An arginine projects from a strand of the thiamine biosynthesis protein ThiS from Desulfovibrionales, and all around it lies the surface that this nanobody is modelled to cover. Every structure here is a computed complex of target and binder, and every outcome is a prediction with no measurement behind it.

The target, possibly one domain of the full protein: MRIEVQCFATLASHTPQGGSMDVVEGTTIEKLIEMLNIDKNEVRLVFVNGKNQADWSFRIHPGDRIGIFPPVGGG

The starting nanobody: QVQLQESGGGLVQPGGSLRLSCAASGFTSSIDYMRWYRQAPGEEREFVAAIRVISGETNYADSVKGRFTISRDNGKNTLYLQMNSLKPEDTAVYFCVAAEGFREDSWGQGTQVTVSS

Structure prediction before any mutation:
Amino acid sequence: MRIEVQCFATLASHTPQGGSMDVVEGTTIEKLIEMLNIDKNEVRLVFVNGKNQADWSFRIHPGDRIGIFPPVGGG
Amino acid sequence: QVQLQESGGGLVQPGGSLRLSCAASGFTSSIDYMRWYRQAPGEEREFVAAIRVISGETNYADSVKGRFTISRDNGKNTLYLQMNSLKPEDTAVYFCVAAEGFREDSWGQGTQVTVSS
């Protein structure tokens, strides 16, 4: 299945070429982070279709838009 | 906030064709990714097709590949779905979906497509 992925700030280089990628049906947010070669400790927020999804066992569906954000320093 | 209005649904015989339209308005930034979903009675919403606005790259559910074509007009925020070789299993309410940037998806009200002999 095909999904849209964008990684932000310090994670931006992990964004797939063209901003989309194919994944196997049933792929979770956690598995996607692994596939993108991102250390889970560098991820603060994951948005699915513009909504924060705190449950990273959430199964991604075809056409979903995934945003992956690092920690933001507070000062 | 993005507002989406679908049109073009109707009753058609198997093997027939329909063209759906979706007009987008009420946005203040760009819309980069537009999609069609559908929902049959008693079923969950199902992805149908998507288009990336700038590149024109398209993506289709396997169940509609080769029969449906997603497109948009140049310079307007109007999305189309050309549906050919329609089958009874294509019967559903069809929804246009879009968002400004990384904001939450906006959904249209839907347009009914019924494929019946």

Numbering runs sequentially along each chain and follows no antibody scheme. The arginine is the target's R65. Its neighbours include R2, E4, Q6, F8 and S20 on strands, and G18, N49, G50, K51, P62 and G63 in loops. Each variant makes one substitution in the parent sequence, meaning the best design up to that point.

The binder's E57, in CDR2, forms a salt bridge with the target's R2. Is E57R predicted to be affinity-enhancing, affinity-reducing or affinity-neutral?

Affinity-enhancing, in the model. R57 hydrogen-bonds to the target's S20 and to the backbone of G18, while the binder's R52 gives up its own bond to G18. Arginine is long and rich in hydrogen-bond donors, and its new contacts apparently outweigh both the lost salt bridge and the like charge of R2 nearby. E57R joins the parent sequence.

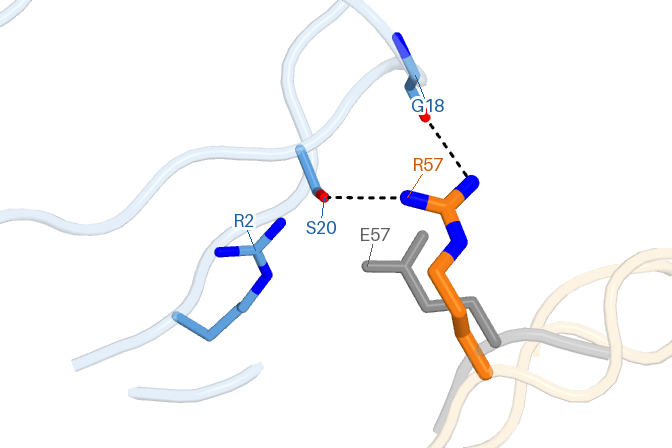
E57R beside the target's R2, G18 and S20, with the old side chain in gray, the new one in orange and target residues in blue. Throughout, dashed lines are the polar contacts of just the one model drawn; only those that persist from model to model count as bonds in the text.

Also in CDR2, N59 rests against the target's R2. Would you expect N59Y to loosen the binder's hold?

Yes, the predicted hold is far looser. Y59 lies against the target's R2, E4 and S20 and hydrogen-bonds to E4, so the contacts alone do not explain the loss. The ring may crowd a space that suits a small amide.

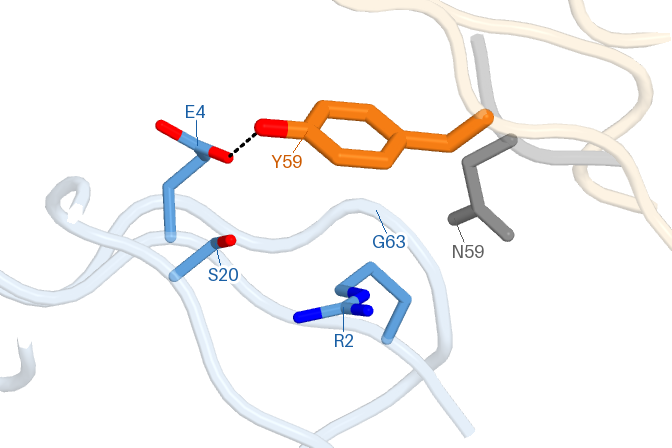
N59Y with the target's R2, E4, S20 and G63.

In CDR1, Y33 lies against the target's E4, G63 and R65 and hydrogen-bonds to the backbone of G63. Does Y33S leave predicted binding unchanged?

No, computed binding drops sharply. S33 only grazes R65. The binder's R35 gains a salt bridge with the target's E4 and its A99 meets R65, but R35 and D105 both lose hydrogen bonds to the target's N49. Serine keeps a hydroxyl, yet is probably too short to deliver it to G63 or fill the ring's space.

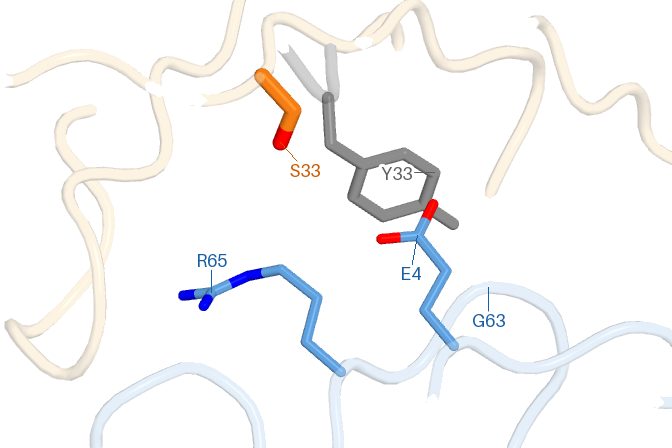
Y33S with the target's E4, G63 and R65.

The parent sequence still has Y33 across the target's E4, G63 and R65. How would you categorise the predicted effect of Y33V on affinity?

Strongly affinity-reducing. The model finds no reliable way to seat this variant, so there are no new contacts to read. Valine is hydrophobic, but it presumably lacks the breadth of the ring, and its side chain cannot hydrogen-bond.

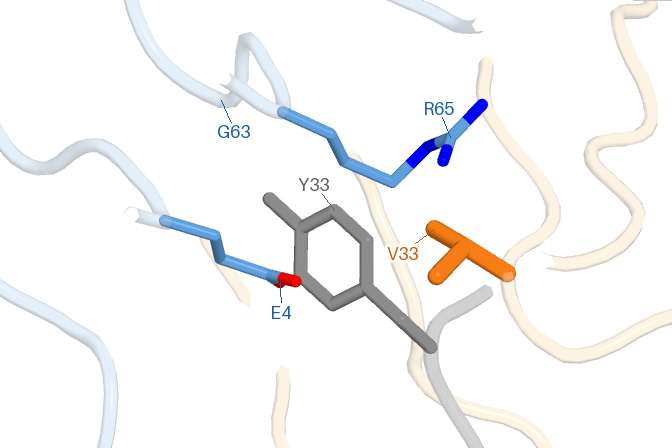
Y33V and the nearby target residues E4, G63 and R65.

Y33Q puts a flexible amide in place of the tyrosine that bonds to the target's G63. Should it loosen the hold?

Yes, by a wide predicted margin. Q33 hydrogen-bonds to the target's E4 instead. As with serine, the binder's R35 pairs with E4, A99 meets R65, and the R35 and D105 bonds to N49 disappear. The binder's R103 also loses its backbone bond to R65. These shifts suggest that the tyrosine helps keep its neighbours in register.

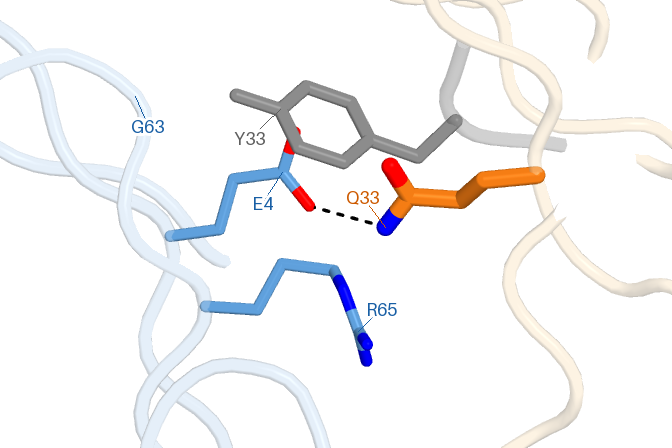
Y33Q shown against the target's E4, G63 and R65.

In CDR3, E104 leans on the target's K51 and forms a salt bridge with it. Is predicted binding the same after E104Y?

No, it goes down in the model. Y104 touches the target's G50 and K51, but the salt bridge is gone, as is the backbone bond between the binder's D105 and the target's N49. An uncharged ring seems a poor exchange for a carboxylate facing a lysine.

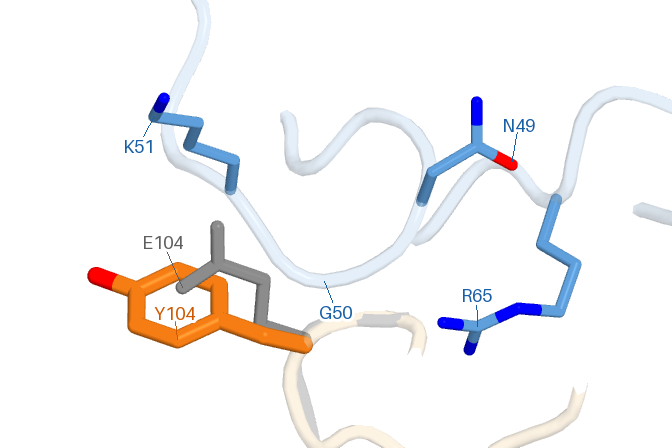
E104Y with the target's N49, G50, K51 and R65.

Y33R places a positive charge where the tyrosine meets the target's acidic E4 and basic R65. Is it predicted to enhance affinity, reduce it or be neutral?

It is predicted to reduce affinity greatly, and no dependable pose emerges. Arginine could in principle pair with E4, but it would also sit near the target's R65 and the binder's R35. That repulsion may compound the loss of the ring.

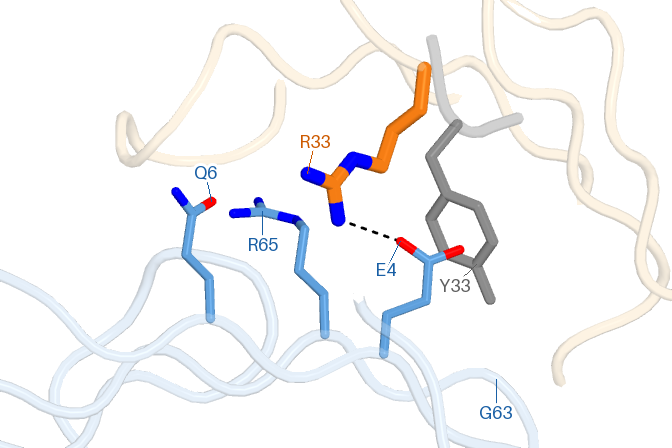
Y33R among the target's E4, Q6, G63 and R65.

The binder's R52, in CDR2, lies along the target's E4 and forms a salt bridge with it. Would you expect a looser hold from R52Y?

Yes, a much looser one is predicted, and the model cannot place the variant with confidence. Tyrosine can donate a hydrogen bond but offers no positive charge, so the likely cost is the missing partner for E4.

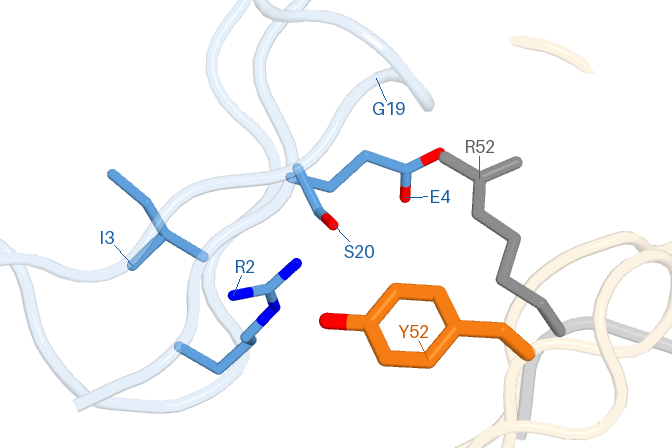
R52Y with the target's R2, I3, E4, G19 and S20.

In CDR3, R103 hydrogen-bonds through its backbone to the target's R65. Does R103Y leave predicted binding unchanged?

Yes, the prediction is about the same. Y103 keeps the backbone bond, which evidently does not need an arginine side chain. With no clear gain, the parent sequence keeps R103.

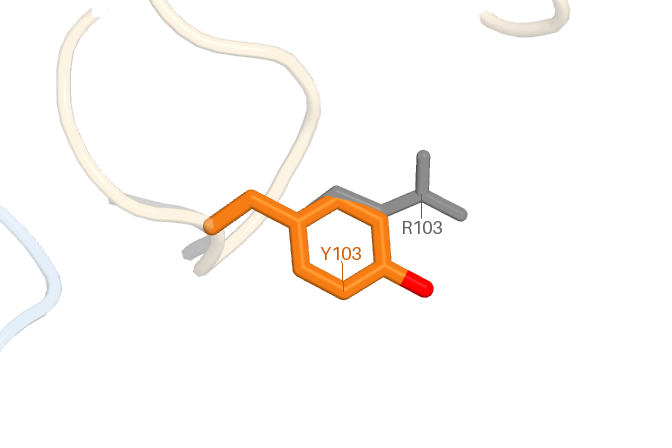
R103Y, with no target residue close enough to be drawn.

The binder's R57 sits near the target's R2 and hydrogen-bonds to S20 and the backbone of G18. Which category of predicted affinity change fits R57M?

Affinity-reducing. M57 merely brushes the target's R2 and S20, although the binder's F102 picks up contact with the target's I66. Methionine keeps much of the length and removes the like charge, but has no side-chain donors. This supports the inference that arginine's polar tip is what helps here.

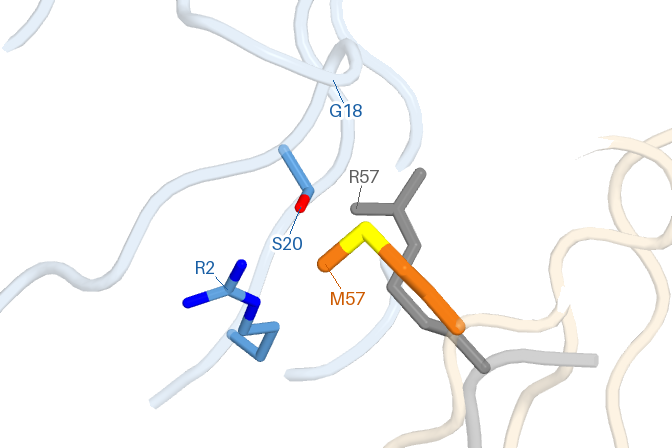
R57M with the target's R2, G18 and S20.

Y33D brings a negative charge to where the tyrosine contacts the target's E4, G63 and R65. Would that loosen the hold?

Yes, the predicted loss is large, and the variant has no trustworthy pose. Aspartate might attract R65, but it is short, may repel E4, and cannot stand in for the tyrosine's hydroxyl as a donor to G63.

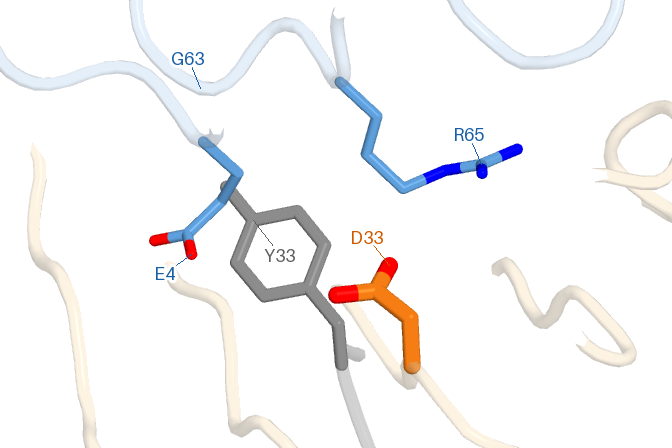
Y33D beside the target's E4, G63 and R65.

The binder's D105, in CDR3, forms a salt bridge with the target's R65, rests on N49 and shares a backbone-to-backbone hydrogen bond with it. Does predicted binding stay level with D105W?

No, it falls steeply, and the modelled placement is too uncertain to interpret. Tryptophan removes the charge that pairs with R65 and adds a great deal of bulk. Either could be responsible.

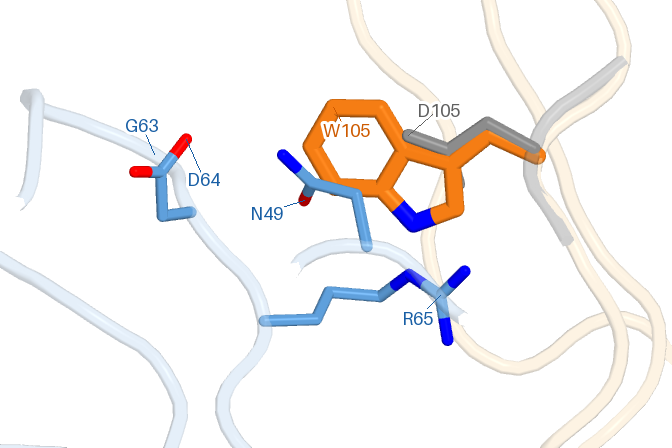
D105W laid onto the parent sequence's pose, with the target's N49, G63, D64 and R65.

R103H alters the CDR3 residue whose backbone bonds to the target's R65. Would you class it as affinity-enhancing, affinity-reducing or affinity-neutral?

It is predicted to be affinity-enhancing. H103 makes the same backbone bond, so the contacts do not account for the gain. Nor is shedding a positive charge a sufficient reason, since tyrosine does that too with no clear benefit. Histidine may subtly favor the loop's bound shape. The parent sequence now carries E57R and R103H.

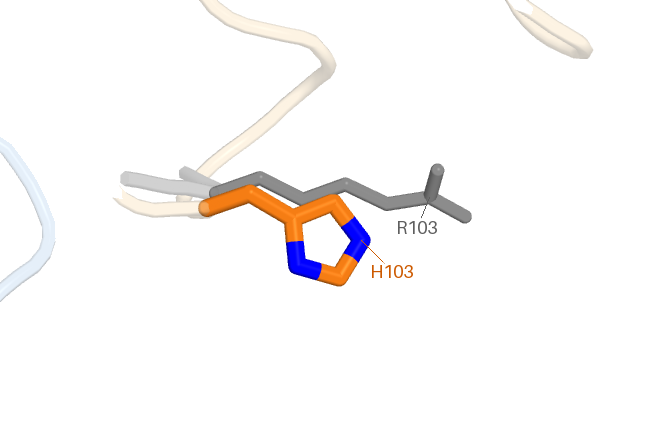
R103H, with no target residue near enough to appear.

D105L sets a hydrophobic side chain of similar shape in place of the aspartate that contacts the target's N49 and R65. Do you expect the hold to loosen?

Yes, the predicted hold is far weaker, with no convincing pose. Leucine is much smaller than tryptophan, so great bulk is unlikely to be the whole problem at this position. Both lack the carboxylate that pairs with R65.

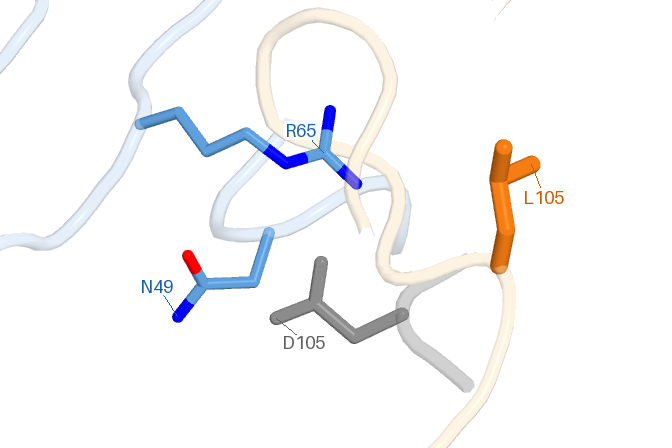
D105L overlaid on the parent sequence's pose, with the target's N49 and R65.

In the current parent sequence, Y33 lies on the target's E4 and R65 and bonds to the backbone of G63. Does Y33K leave predicted binding unchanged?

No, the computed decline is large, and the model settles on no credible arrangement. Lysine has length but no flat face, and brings a like charge toward R65. Small, hydrophobic, polar and charged replacements all fare badly, which points to tyrosine's combination of ring and hydroxyl.

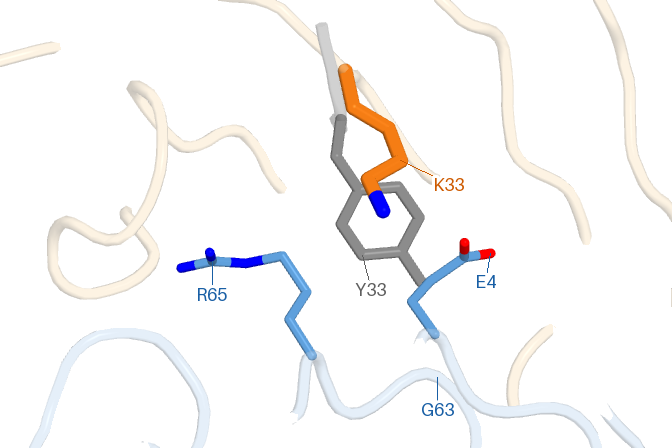
Y33K with the target's E4, G63 and R65.

With H103 in place, the binder's N59 both rests on the target's R2 and hydrogen-bonds to its backbone. How would you categorise the predicted effect of N59Y in this setting?

Strongly affinity-reducing, as before. Y59 still touches R2 and hydrogen-bonds to the target's E4 and S20, while the binder's framework Y37 gains a bond to the backbone of the target's P62. The bond to the R2 backbone is lost, but that cannot explain the earlier result, where the parent sequence lacked it. A poor fit for the larger side chain remains a plausible guess for both.

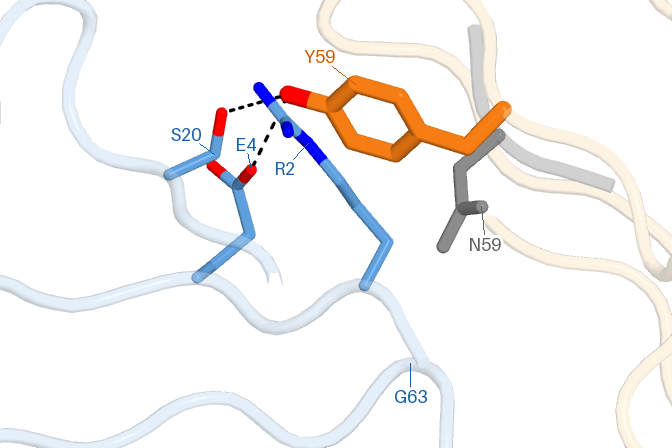
N59Y in the H103 background, with the target's R2, E4, S20 and G63.

D105E lengthens by one methylene the acid that pairs with the target's R65 and bonds through its backbone to N49. Would you expect it to loosen the hold?

Yes, and the predicted loosening is large. E105 still touches N49, but makes neither the salt bridge nor the backbone bond. The binder's F102 also leaves the target's Q6 and meets G67. Charge alone seems insufficient: aspartate's shorter reach probably lets the side chain and backbone engage at once.

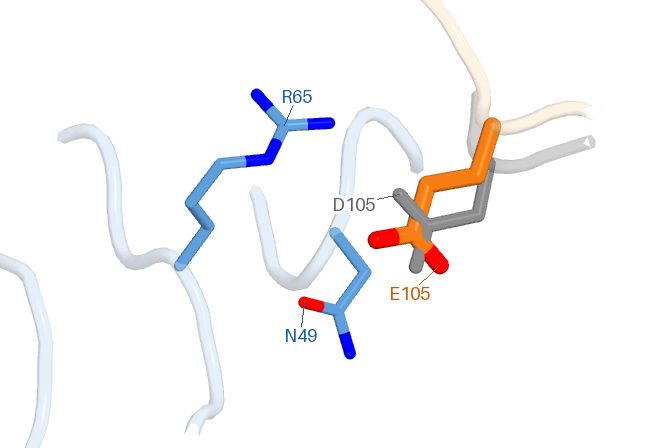
D105E with the target's N49 and R65.

The best design overall carries E57R and R103H: QVQLQESGGGLVQPGGSLRLSCAASGFTSSIDYMRWYRQAPGEEREFVAAIRVISGRTNYADSVKGRFTISRDNGKNTLYLQMNSLKPEDTAVYFCVAAEGFHEDSWGQGTQVTVSS

It is predicted to bind far better than the starting nanobody, with moderate confidence in the modelled interface. In this complex the binder's R57 also forms a salt bridge with the target's E4.

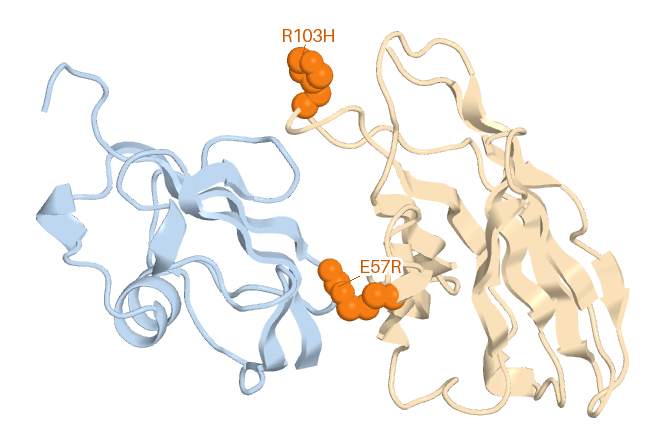
The whole final complex, with the target in pale blue, the binder in pale orange and the side chains that differ from the start as orange spheres.

The predictions favor a binder that surrounds the target's R65 closely, with tyrosine at 33 lying against it and reaching the backbone of G63, aspartate at 105 pairing with it, and the CDR3 backbone at 101 and 103 hydrogen-bonding to it. Histidine is the best residue tried at 103, for reasons the contacts leave open.

Around that centre, the models prefer arginine at 52 for the target's E4, arginine at 57 for G18, S20 and E4, the compact asparagine at 59 beside R2, and glutamate at 104 opposite K51. The binder's R35 bonds to the target's N49 and G63, F47 covers P62 and G63, and F102 covers Q6 and F8, though no variant tests these positions.

The predictions argue against giving up the tyrosine at 33, lengthening or neutralising the acid at 105, putting tyrosine at 52, 59 or 104, and stripping the hydrogen-bond donors from 57.